Mutations in a nanobody directed at a Clostridium celatum tetratricopeptide repeat protein

The site on this tetratricopeptide repeat protein from Clostridium celatum is mostly helical and mixes aromatic, aliphatic and charged side chains. A binder must cover the nonpolar surface while compensating the polar groups it strips of water. None of these binders has been made or assayed; all structures and binding effects are computed.

Target sequence: MLKSGDYYADVVANYTKAEEYYNLAKPFVSKTDEIYYKLAMLDVHQEKFEDAIVDLEEAINVNSENENYYRALGTIYFNENDNEKALEFIRKAFMVNENDVLTLNNAACYYMIVEEDVWRAYANIESAYDDMPKELDEKTKATIIDNYNKIKKVYDVVANDSGAVITVPTLELVY

Starting nanobody: EVQLVESGGGVVQPGGSLRLSCVASRIINRKIMMAWYRQTPGNQRDWLATINSRGDTRYADSVKGRFTVSRDNAKNTVYLQMNSLRPEDTALYYCRDENFDYWGQGTLVTVSS

Structure prediction before any mutation:
């Protein structure tokens, strides 16, 4: 049931069937927070952000010590232009796991885009870039590298000319 | 909650030295950029020194050559060595997590004859 849900989500991209199999699996798994997280990610793919928030809140209610749930909330709220909640949940994800490079990537994006704080953006993306785990998937790794290169370019300009006018680059937060 | 705790402040004569410590309550300064600031009554906090995850350091002109920032990642601690202290160095000294803007409560340094 759980593996069938993953197949329909990740291979077929049939989110209705993926959701059906995840709900069928729910009474048979001890880590129900992980099922709520999978359901939330299906909702994100379908741009059902209100439903995704509810599922992530249920995941947190079951297990409050998983940074993935807070990081996903931060990204959802950022994309909904709720900057205050976006930062709140990015910080909560960091507090749960200060080594999560995905959270550091998202913090860098937030500070560059929302606050135009080039120094803080670079501090976060440098930390993420330098500490990427070997097992990190190639798509996420490429995203962090791309954000790093864009932020570093802005940082190098400002470091050489404190009065330089900056253009905020296009950056990508991750779930 | 992330907590930063400064220590090592006190009263010292001009020309003296002090070493401040900043200990994080969790493992947060291993790869995080850390900084030292100071504040006098009625003024904004002034940046003094920064140390990044690679160990590179930067200093404000007012303290360059007199202050040295360092870190011991095994102890989750950042240090500020302050030499050739002057009365104008009298302030409340803070450490800061620059990645997420967490502050300590501060440690008081008084330089007086």
């Amino acid at each position: 049931m759980l593996k069938s849900g993953d197949y329909y989500a990740d291979v077929v991209a049939n989110y209705t069937k993926a959701e059906e199999y995840y709900n069928l699996a729910k009474p048979f798994v001890s880590k129900t927070d992980e099922i709520y997280y999978k359901l939330a990610m299906l909702d994100v793919h379908q741009e059902k952000f209100e439903d995704a928030i509810v599922d992530l809140e249920e995941a947190i209610n079951v297990n409050s010590e998983n940074e993935n749930y807070y990081r996903a909330l931060g990204t959802i709220y950022f994309n909904e232009n709720d900057n205050e909640k976006a930062l709140e949940f990015i910080r909560k994800a960091f507090m749960v796991n200060e080594n999560d490079v995905l959270t550091l990537n998202n913090a860098a994006c937030y500070y560059m885009i929302v606050e135009e704080d080039v120094w803080r953006a670079y501090a976060n993306i440098e930390s993420a870039y330098d500490d990427m785990p070997k097992e990190l998937d190639e798509k996420t790794k490429a995203t962090i590298i791309d954000n790093y290169n864009k932020i570093k370019k802005v940082y190098d300009v400002v470091a050489n000319d404190s009065g330089a006018v900056i253009t905020v680059p296009t950056l990508e937060l991750v779930y | 909650e992330v907590q930063l705790v400064e220590s090592g402040g006190g009263v010292v004569q001009p020309g003296g030295s002090l070493r401040l410590s900043c200990v994080a309550s969790r493992i947060i300064n291993r790869k995080i950029m850390m900084a030292w600031y100071r504040q006098t009554p009625g003024n904004q906090r002034d940046w003094l020194a920064t140390i990044n995850s690679r160990g590179d350091t930067r200093y404000a002109d007012s303290v360059k050559g007199r202050f040295t920032v360092s870190r011991d990642n095994a102890k989750n601690t950042v240090y500020l060595q302050m030499n050739s202290l002057r009365p104008e160095d009298t302030a409340l000294y803070y450490c800061r997590d620059e990645n997420f803007d967490y502050w300590g409560q501060g440690t008081l340094v008084t330089v007086s004859s």

Numbering is sequential along each chain and follows no antibody scheme. Target residues are labelled as such; all others belong to the nanobody. Each variant is built on and compared with the current lead, initially the starting design.

The first variant combines p.Met33Ala in CDR1 with p.Asn52Phe in CDR2, and comes out ahead in the prediction. Asn52 only grazed target Glu126, whereas Phe52 lies against target Trp119, Tyr122, Ala123 and Tyr155. Ala33 keeps methionine's contact with target Ala123 but leaves target Trp119, which framework Trp47 now meets. The smaller residue may make room for a ring suited to this aromatic patch. Both mutations are carried forward.

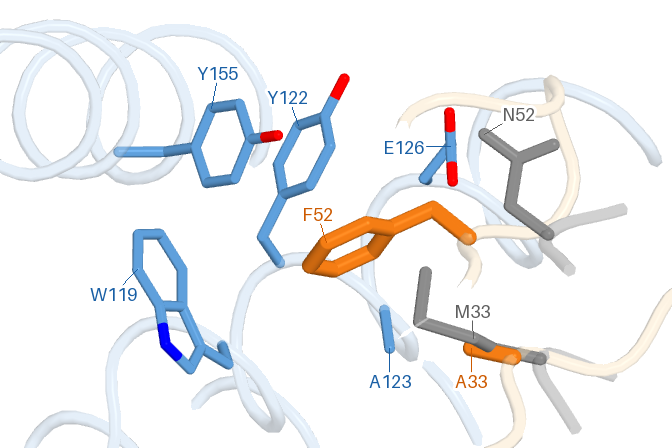
p.Asn52Phe and p.Met33Ala beside target Trp119, Tyr122, Ala123 and Tyr155, with old side chains gray, new ones orange and target residues blue. Only one of the repeated predictions is pictured each time, with dashes for its possible hydrogen bonds; the text goes by what most predictions agree on, which may be fewer bonds.

With p.Phe52Gly and p.Arg54Gln, the predicted loss is large. No reliable binding mode emerges, so new contacts cannot be described. Glycine removes the ring, and neutral glutamine cannot reproduce the salt bridges of Arg54 with target Glu126 and Asp130; either could matter.

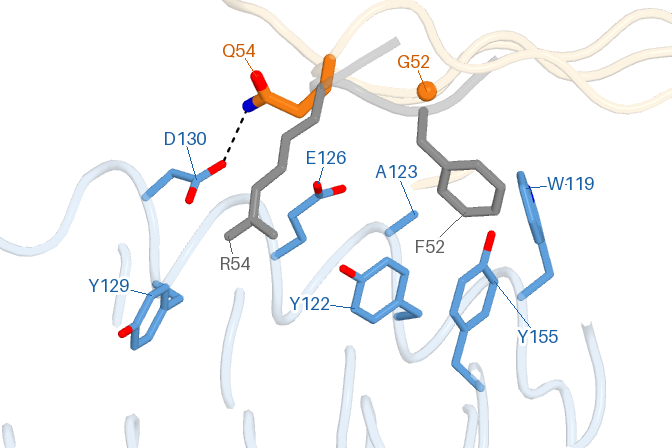
p.Arg54Gln and p.Phe52Gly near target Trp119, Tyr122, Glu126 and Asp130.

The pair p.Ser53Tyr and p.Phe100Met is predicted to be harmful. Tyr53 trades serine's hydrogen bond to target Glu126 for contact with target Asp130. In CDR3, Met100 retains target Ile90, Arg91 and Phe94 but loses target Ala107, and its backbone hydrogen bond moves from target Arg120 to Arg91. A new salt bridge from Lys31 to target Asp131 apparently does not compensate.

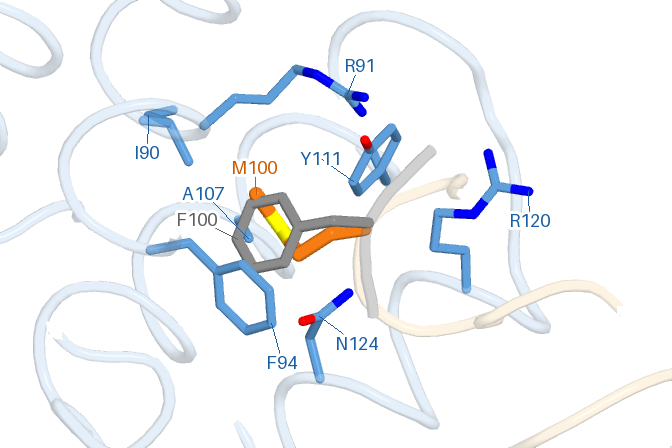
p.Phe100Met among target Ile90, Arg91, Phe94 and Ala107.

Introducing p.Lys31Asp and p.Phe100Tyr is predicted to be harmless, without clear benefit, and the current lead stays. Neither residue at position 31 holds a steady target contact. Tyr100 keeps only target Phe94 from phenylalanine's partners, so the contacts do not explain the unchanged result.

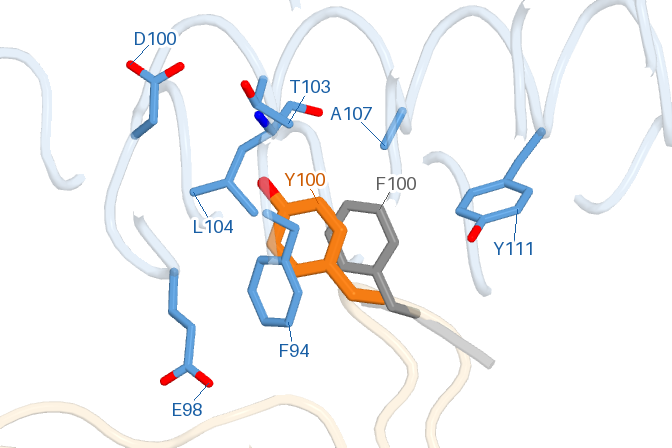
p.Phe100Tyr near target Phe94, Leu104 and Ala107.

The variant carrying p.Arg30Tyr and p.Asn99Thr is a much poorer predicted binder. Position 30 loses its faint contacts. Asn99 made a backbone hydrogen bond to target Asn124; Thr99 bonds to target Asn124 and Tyr111 and meets target Phe94 and Leu104. However, Trp47 and Phe52 both leave target Trp119, which may outweigh these additions.

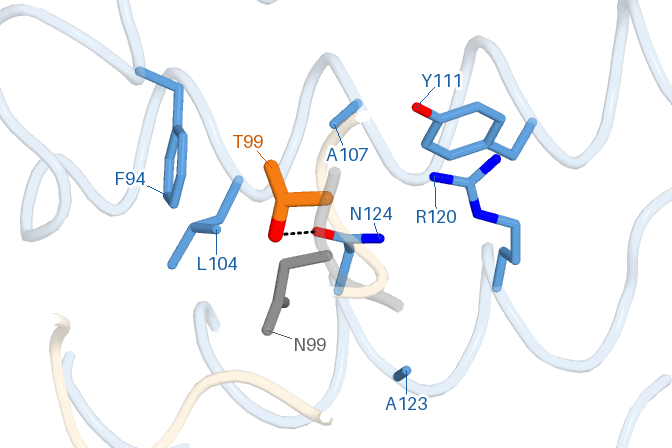
p.Asn99Thr near target Phe94, Leu104, Tyr111 and Asn124.

Together, p.Asn99Asp and p.Phe100His fall far behind in the prediction, and the complex cannot be modelled with confidence. The replaced residues bonded through their backbones to target Asn124 and Arg120. A charge and a more polar ring may be costly beside the largely nonpolar surface that Phe100 covered.

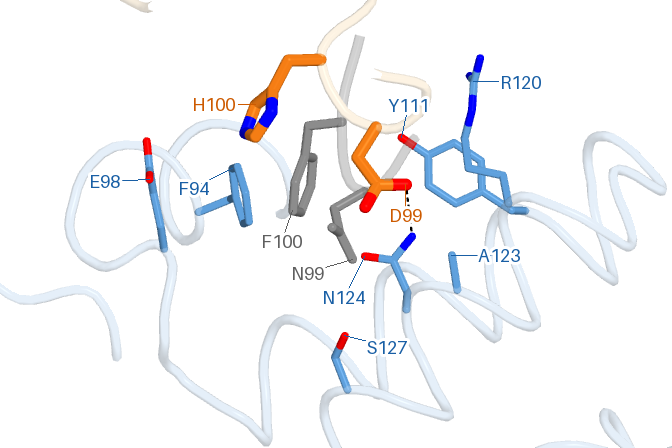
p.Phe100His and p.Asn99Asp near target Phe94, Arg120 and Asn124.

For p.Asp56Ala with p.Arg96Asp, the outcome is a large predicted loss, again without a dependable structure. Asp56 only brushed target Tyr155, and Arg96 lay against the like-charged target Arg120. Reversing that charge looks attractive on paper, and the earlier contacts do not explain the loss.

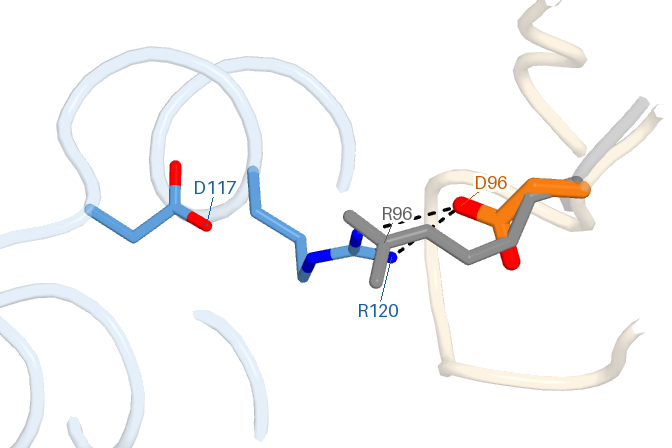
p.Arg96Asp beside target Asp117 and Arg120.

Combining p.Lys31Pro and p.Phe52Asn is predicted to be very harmful. Position 31 remains free of steady contacts. Asn52 abandons the aromatic patch and scarcely reaches target Glu126, while Ala33 loses target Ala123. This supports a role for the ring, although proline could also distort CDR1.

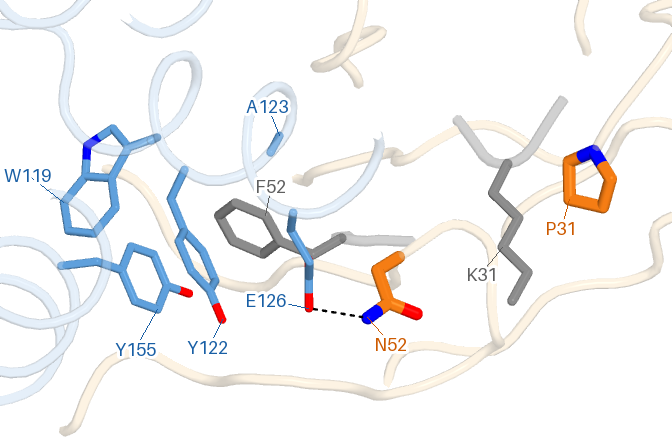
p.Phe52Asn and p.Lys31Pro, with target Trp119, Tyr122, Glu126 and Tyr155.

Mutations p.Lys31Ala and p.Ser53Asp come out far behind in the prediction. Ala31, like lysine, has no steady partner. Position 53 shifts its hydrogen bond from target Glu126 to Ser127, and Phe52 loses target Tyr155. A carboxylate beside this acidic stretch plausibly displaces CDR2.

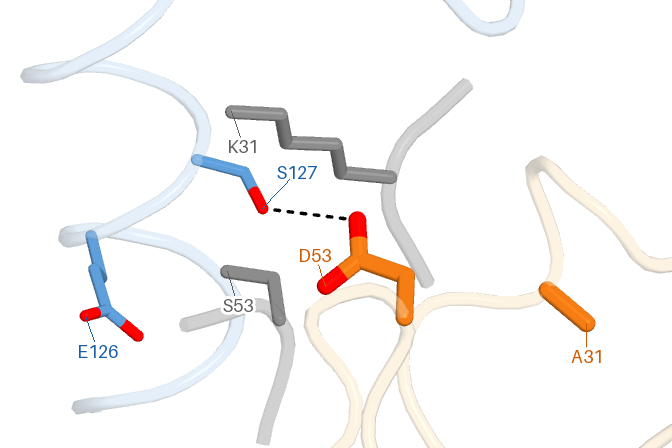
p.Ser53Asp and p.Lys31Ala, with target Glu126 and Ser127.

The combination of p.Ile32Phe and p.Asn99Arg gives a predicted gain. Phe32 just reaches target Asn99, where isoleucine had no steady contact. Arg99 keeps the backbone bond to target Asn124, rests against target Phe94 and Leu104, and forms a salt bridge and a hydrogen bond with target Glu98. Its long chain seems to suit a nonpolar surface with a polar edge, though its contribution is not isolated. This variant becomes the current lead.

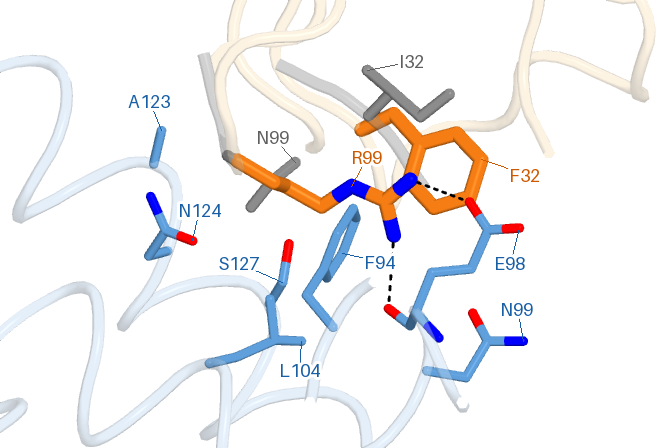
p.Asn99Arg and p.Ile32Phe near target Phe94, Glu98, Asn99 and Leu104.

Adding p.Arg54Gln and p.Asp97Asn yields a poorer predicted binder. Arg54 formed salt bridges with target Glu126 and Asp130 and hydrogen bonds with target Tyr122 and Tyr148; glutamine bonds only to target Asp130. Position 97 loses a marginal contact with target Arg120. The missing positive charge is a likely cause.

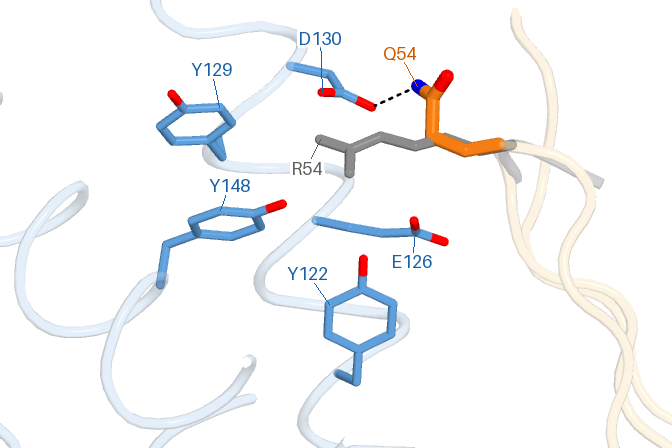
p.Arg54Gln among target Tyr122, Glu126, Asp130 and Tyr148.

A variant with p.Arg54Gly and p.Arg99Glu comes out behind in the prediction. Gly54 replaces arginine's network with a backbone bond to target Glu126. Glu99 leaves target Phe94, Glu98 and Leu104 for target Ala123, Asn124 and Ser127. Both positions lose salt bridges, so the cost cannot be assigned to one.

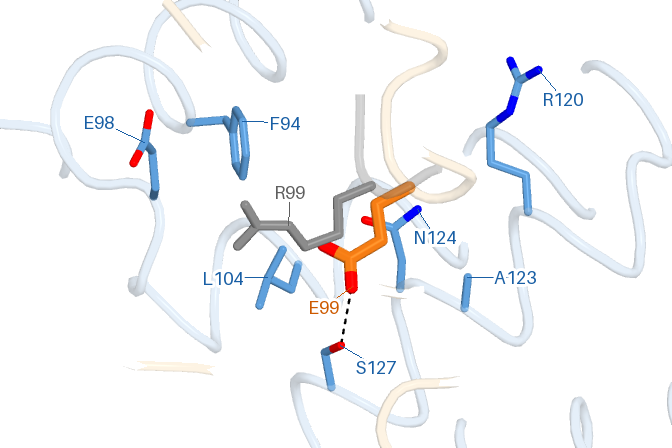
p.Arg99Glu near target Phe94, Glu98, Asn124 and Ser127.

Pairing p.Met34Leu with p.Ser53Lys is predicted to be helpful. Position 34 has no steady target contact before or after. Lys53 loses serine's side-chain hydrogen bond but keeps the backbone bond to target Glu126, extends along target Glu126, Ser127 and Asp130, and forms a salt bridge with target Asp131. Charge complementarity probably helps, although leucine may act within the nanobody. Both mutations enter the current lead, in which Arg99 no longer bonds to target Glu98 or Asn124.

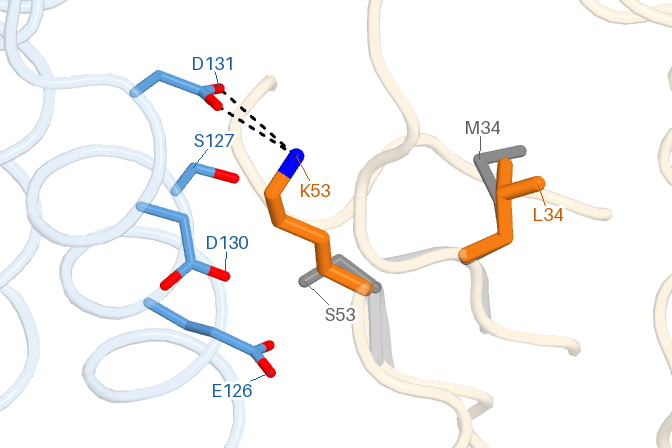
p.Ser53Lys and p.Met34Leu, with target Glu126, Ser127, Asp130 and Asp131.

The mutations p.Lys53Glu and p.Arg99Asn bring a predicted loss. Glu53 bonds to target Ser127 but sits near the like charges of target Glu126, Asp130 and Asp131, suggesting repulsion. Asn99 bonds to target Asn124 and gives up arginine's contact with target Phe94 and Leu104.

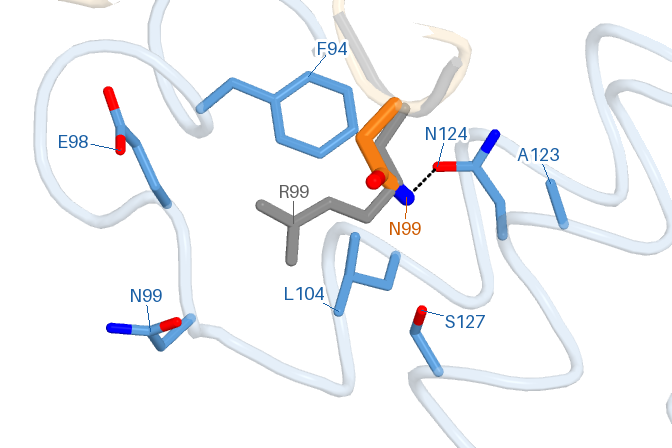
p.Arg99Asn near target Phe94, Leu104 and Asn124.

With p.Lys53Tyr and p.Arg58Leu, the design is a far poorer predicted binder. Tyr53 retains only the backbone bond to target Glu126. Leu58 still meets target Trp119 and Ala159 but cannot make arginine's hydrogen bond to target Tyr155. Bulk alone appears not to replace these polar interactions.

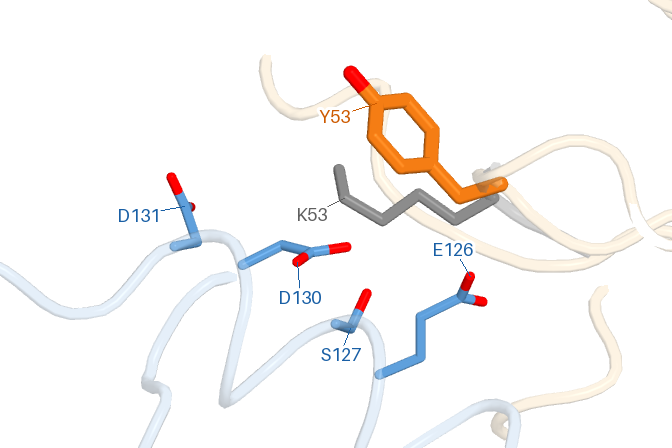
p.Lys53Tyr beside target Glu126, Ser127, Asp130 and Asp131.

Substituting p.Asp56His and p.Arg58Lys is predicted to be harmful. Both original residues hydrogen-bond to target Tyr155 in the current lead, and neither replacement does. His56 merely skims it, while Lys58 stays against target Trp119 and Ala159. The geometry of these bonds may matter beyond a positive charge at position 58.

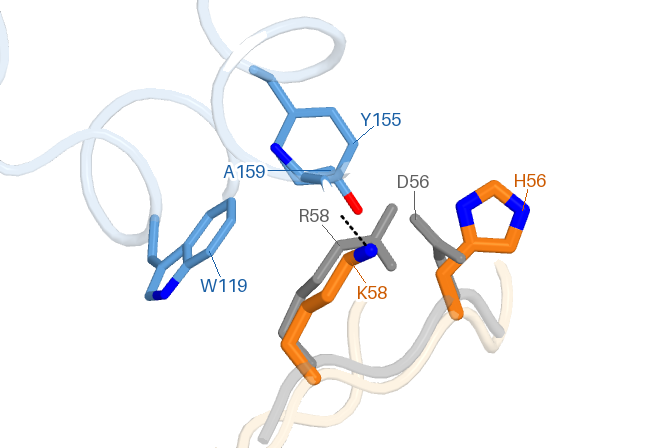
p.Arg58Lys and p.Asp56His near target Trp119, Tyr155 and Ala159.

The pair p.Phe52Tyr and p.Arg99Lys produces a large predicted loss. Tyr52 keeps target Tyr122, Ala123 and Tyr155 but loses target Trp119, as does Trp47. Lys99 leaves target Phe94 and Leu104 to lie against target Ala123 and Asn124. Although both mutations are conservative, the added hydroxyl or the missing guanidinium may unsettle a close fit.

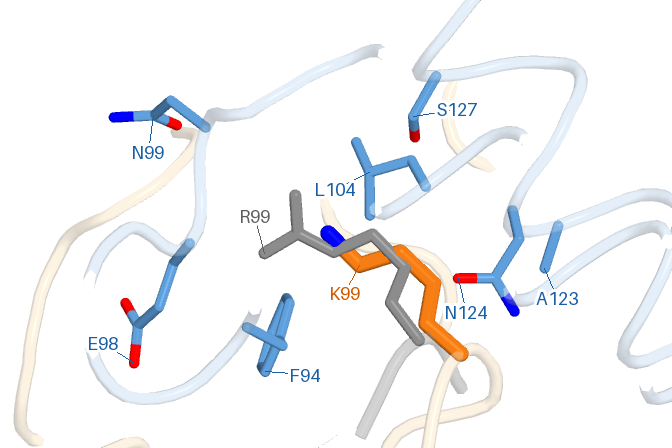
p.Arg99Lys near target Phe94, Leu104, Ala123 and Asn124.

The best design overall carries p.Ile32Phe, p.Met33Ala, p.Met34Leu, p.Asn52Phe, p.Ser53Lys and p.Asn99Arg. It is a much better predicted binder than the start, and its interface is modelled with confidence.

Final nanobody: EVQLVESGGGVVQPGGSLRLSCVASRIINRKFALAWYRQTPGNQRDWLATIFKRGDTRYADSVKGRFTVSRDNAKNTVYLQMNSLRPEDTALYYCRDERFDYWGQGTLVTVSS

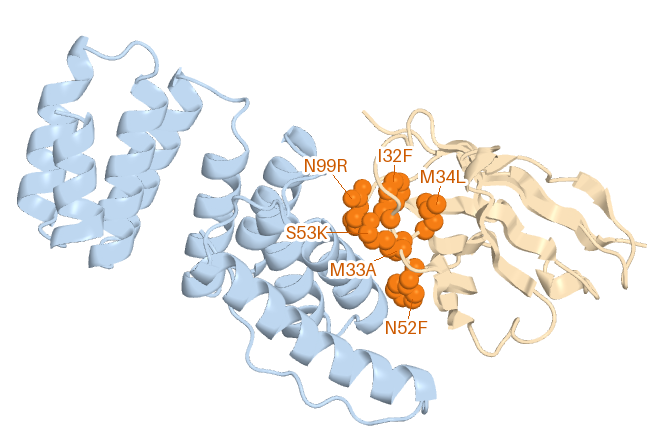
The final complex, with the target pale blue, the nanobody pale orange and side chains that differ from the start as orange spheres.

Because every variant changes two residues, the preferences at single positions are inferred. The predictions favor phenylalanine at position 52, accompanied by Ala33 and Trp47, on the patch around target Trp119. They favor Lys53 and Arg54 against target Glu126, Asp130 and Asp131, and Asp56 and Arg58 as hydrogen-bond partners for target Tyr155. In CDR3, they favor Arg99 across target Phe94 and Leu104, and phenylalanine at position 100, where tyrosine appears tolerated. Asp101 pairs with target Arg91 and Arg120 but was never varied. The predictions disfavor acids or tyrosine at position 53, loss of charge at 54, and small or hydroxylated replacements for Phe52. They also caution against exchanging arginine for lysine at 58 or 99, and against reversing the charge of Arg96 merely because it lies near target Arg120.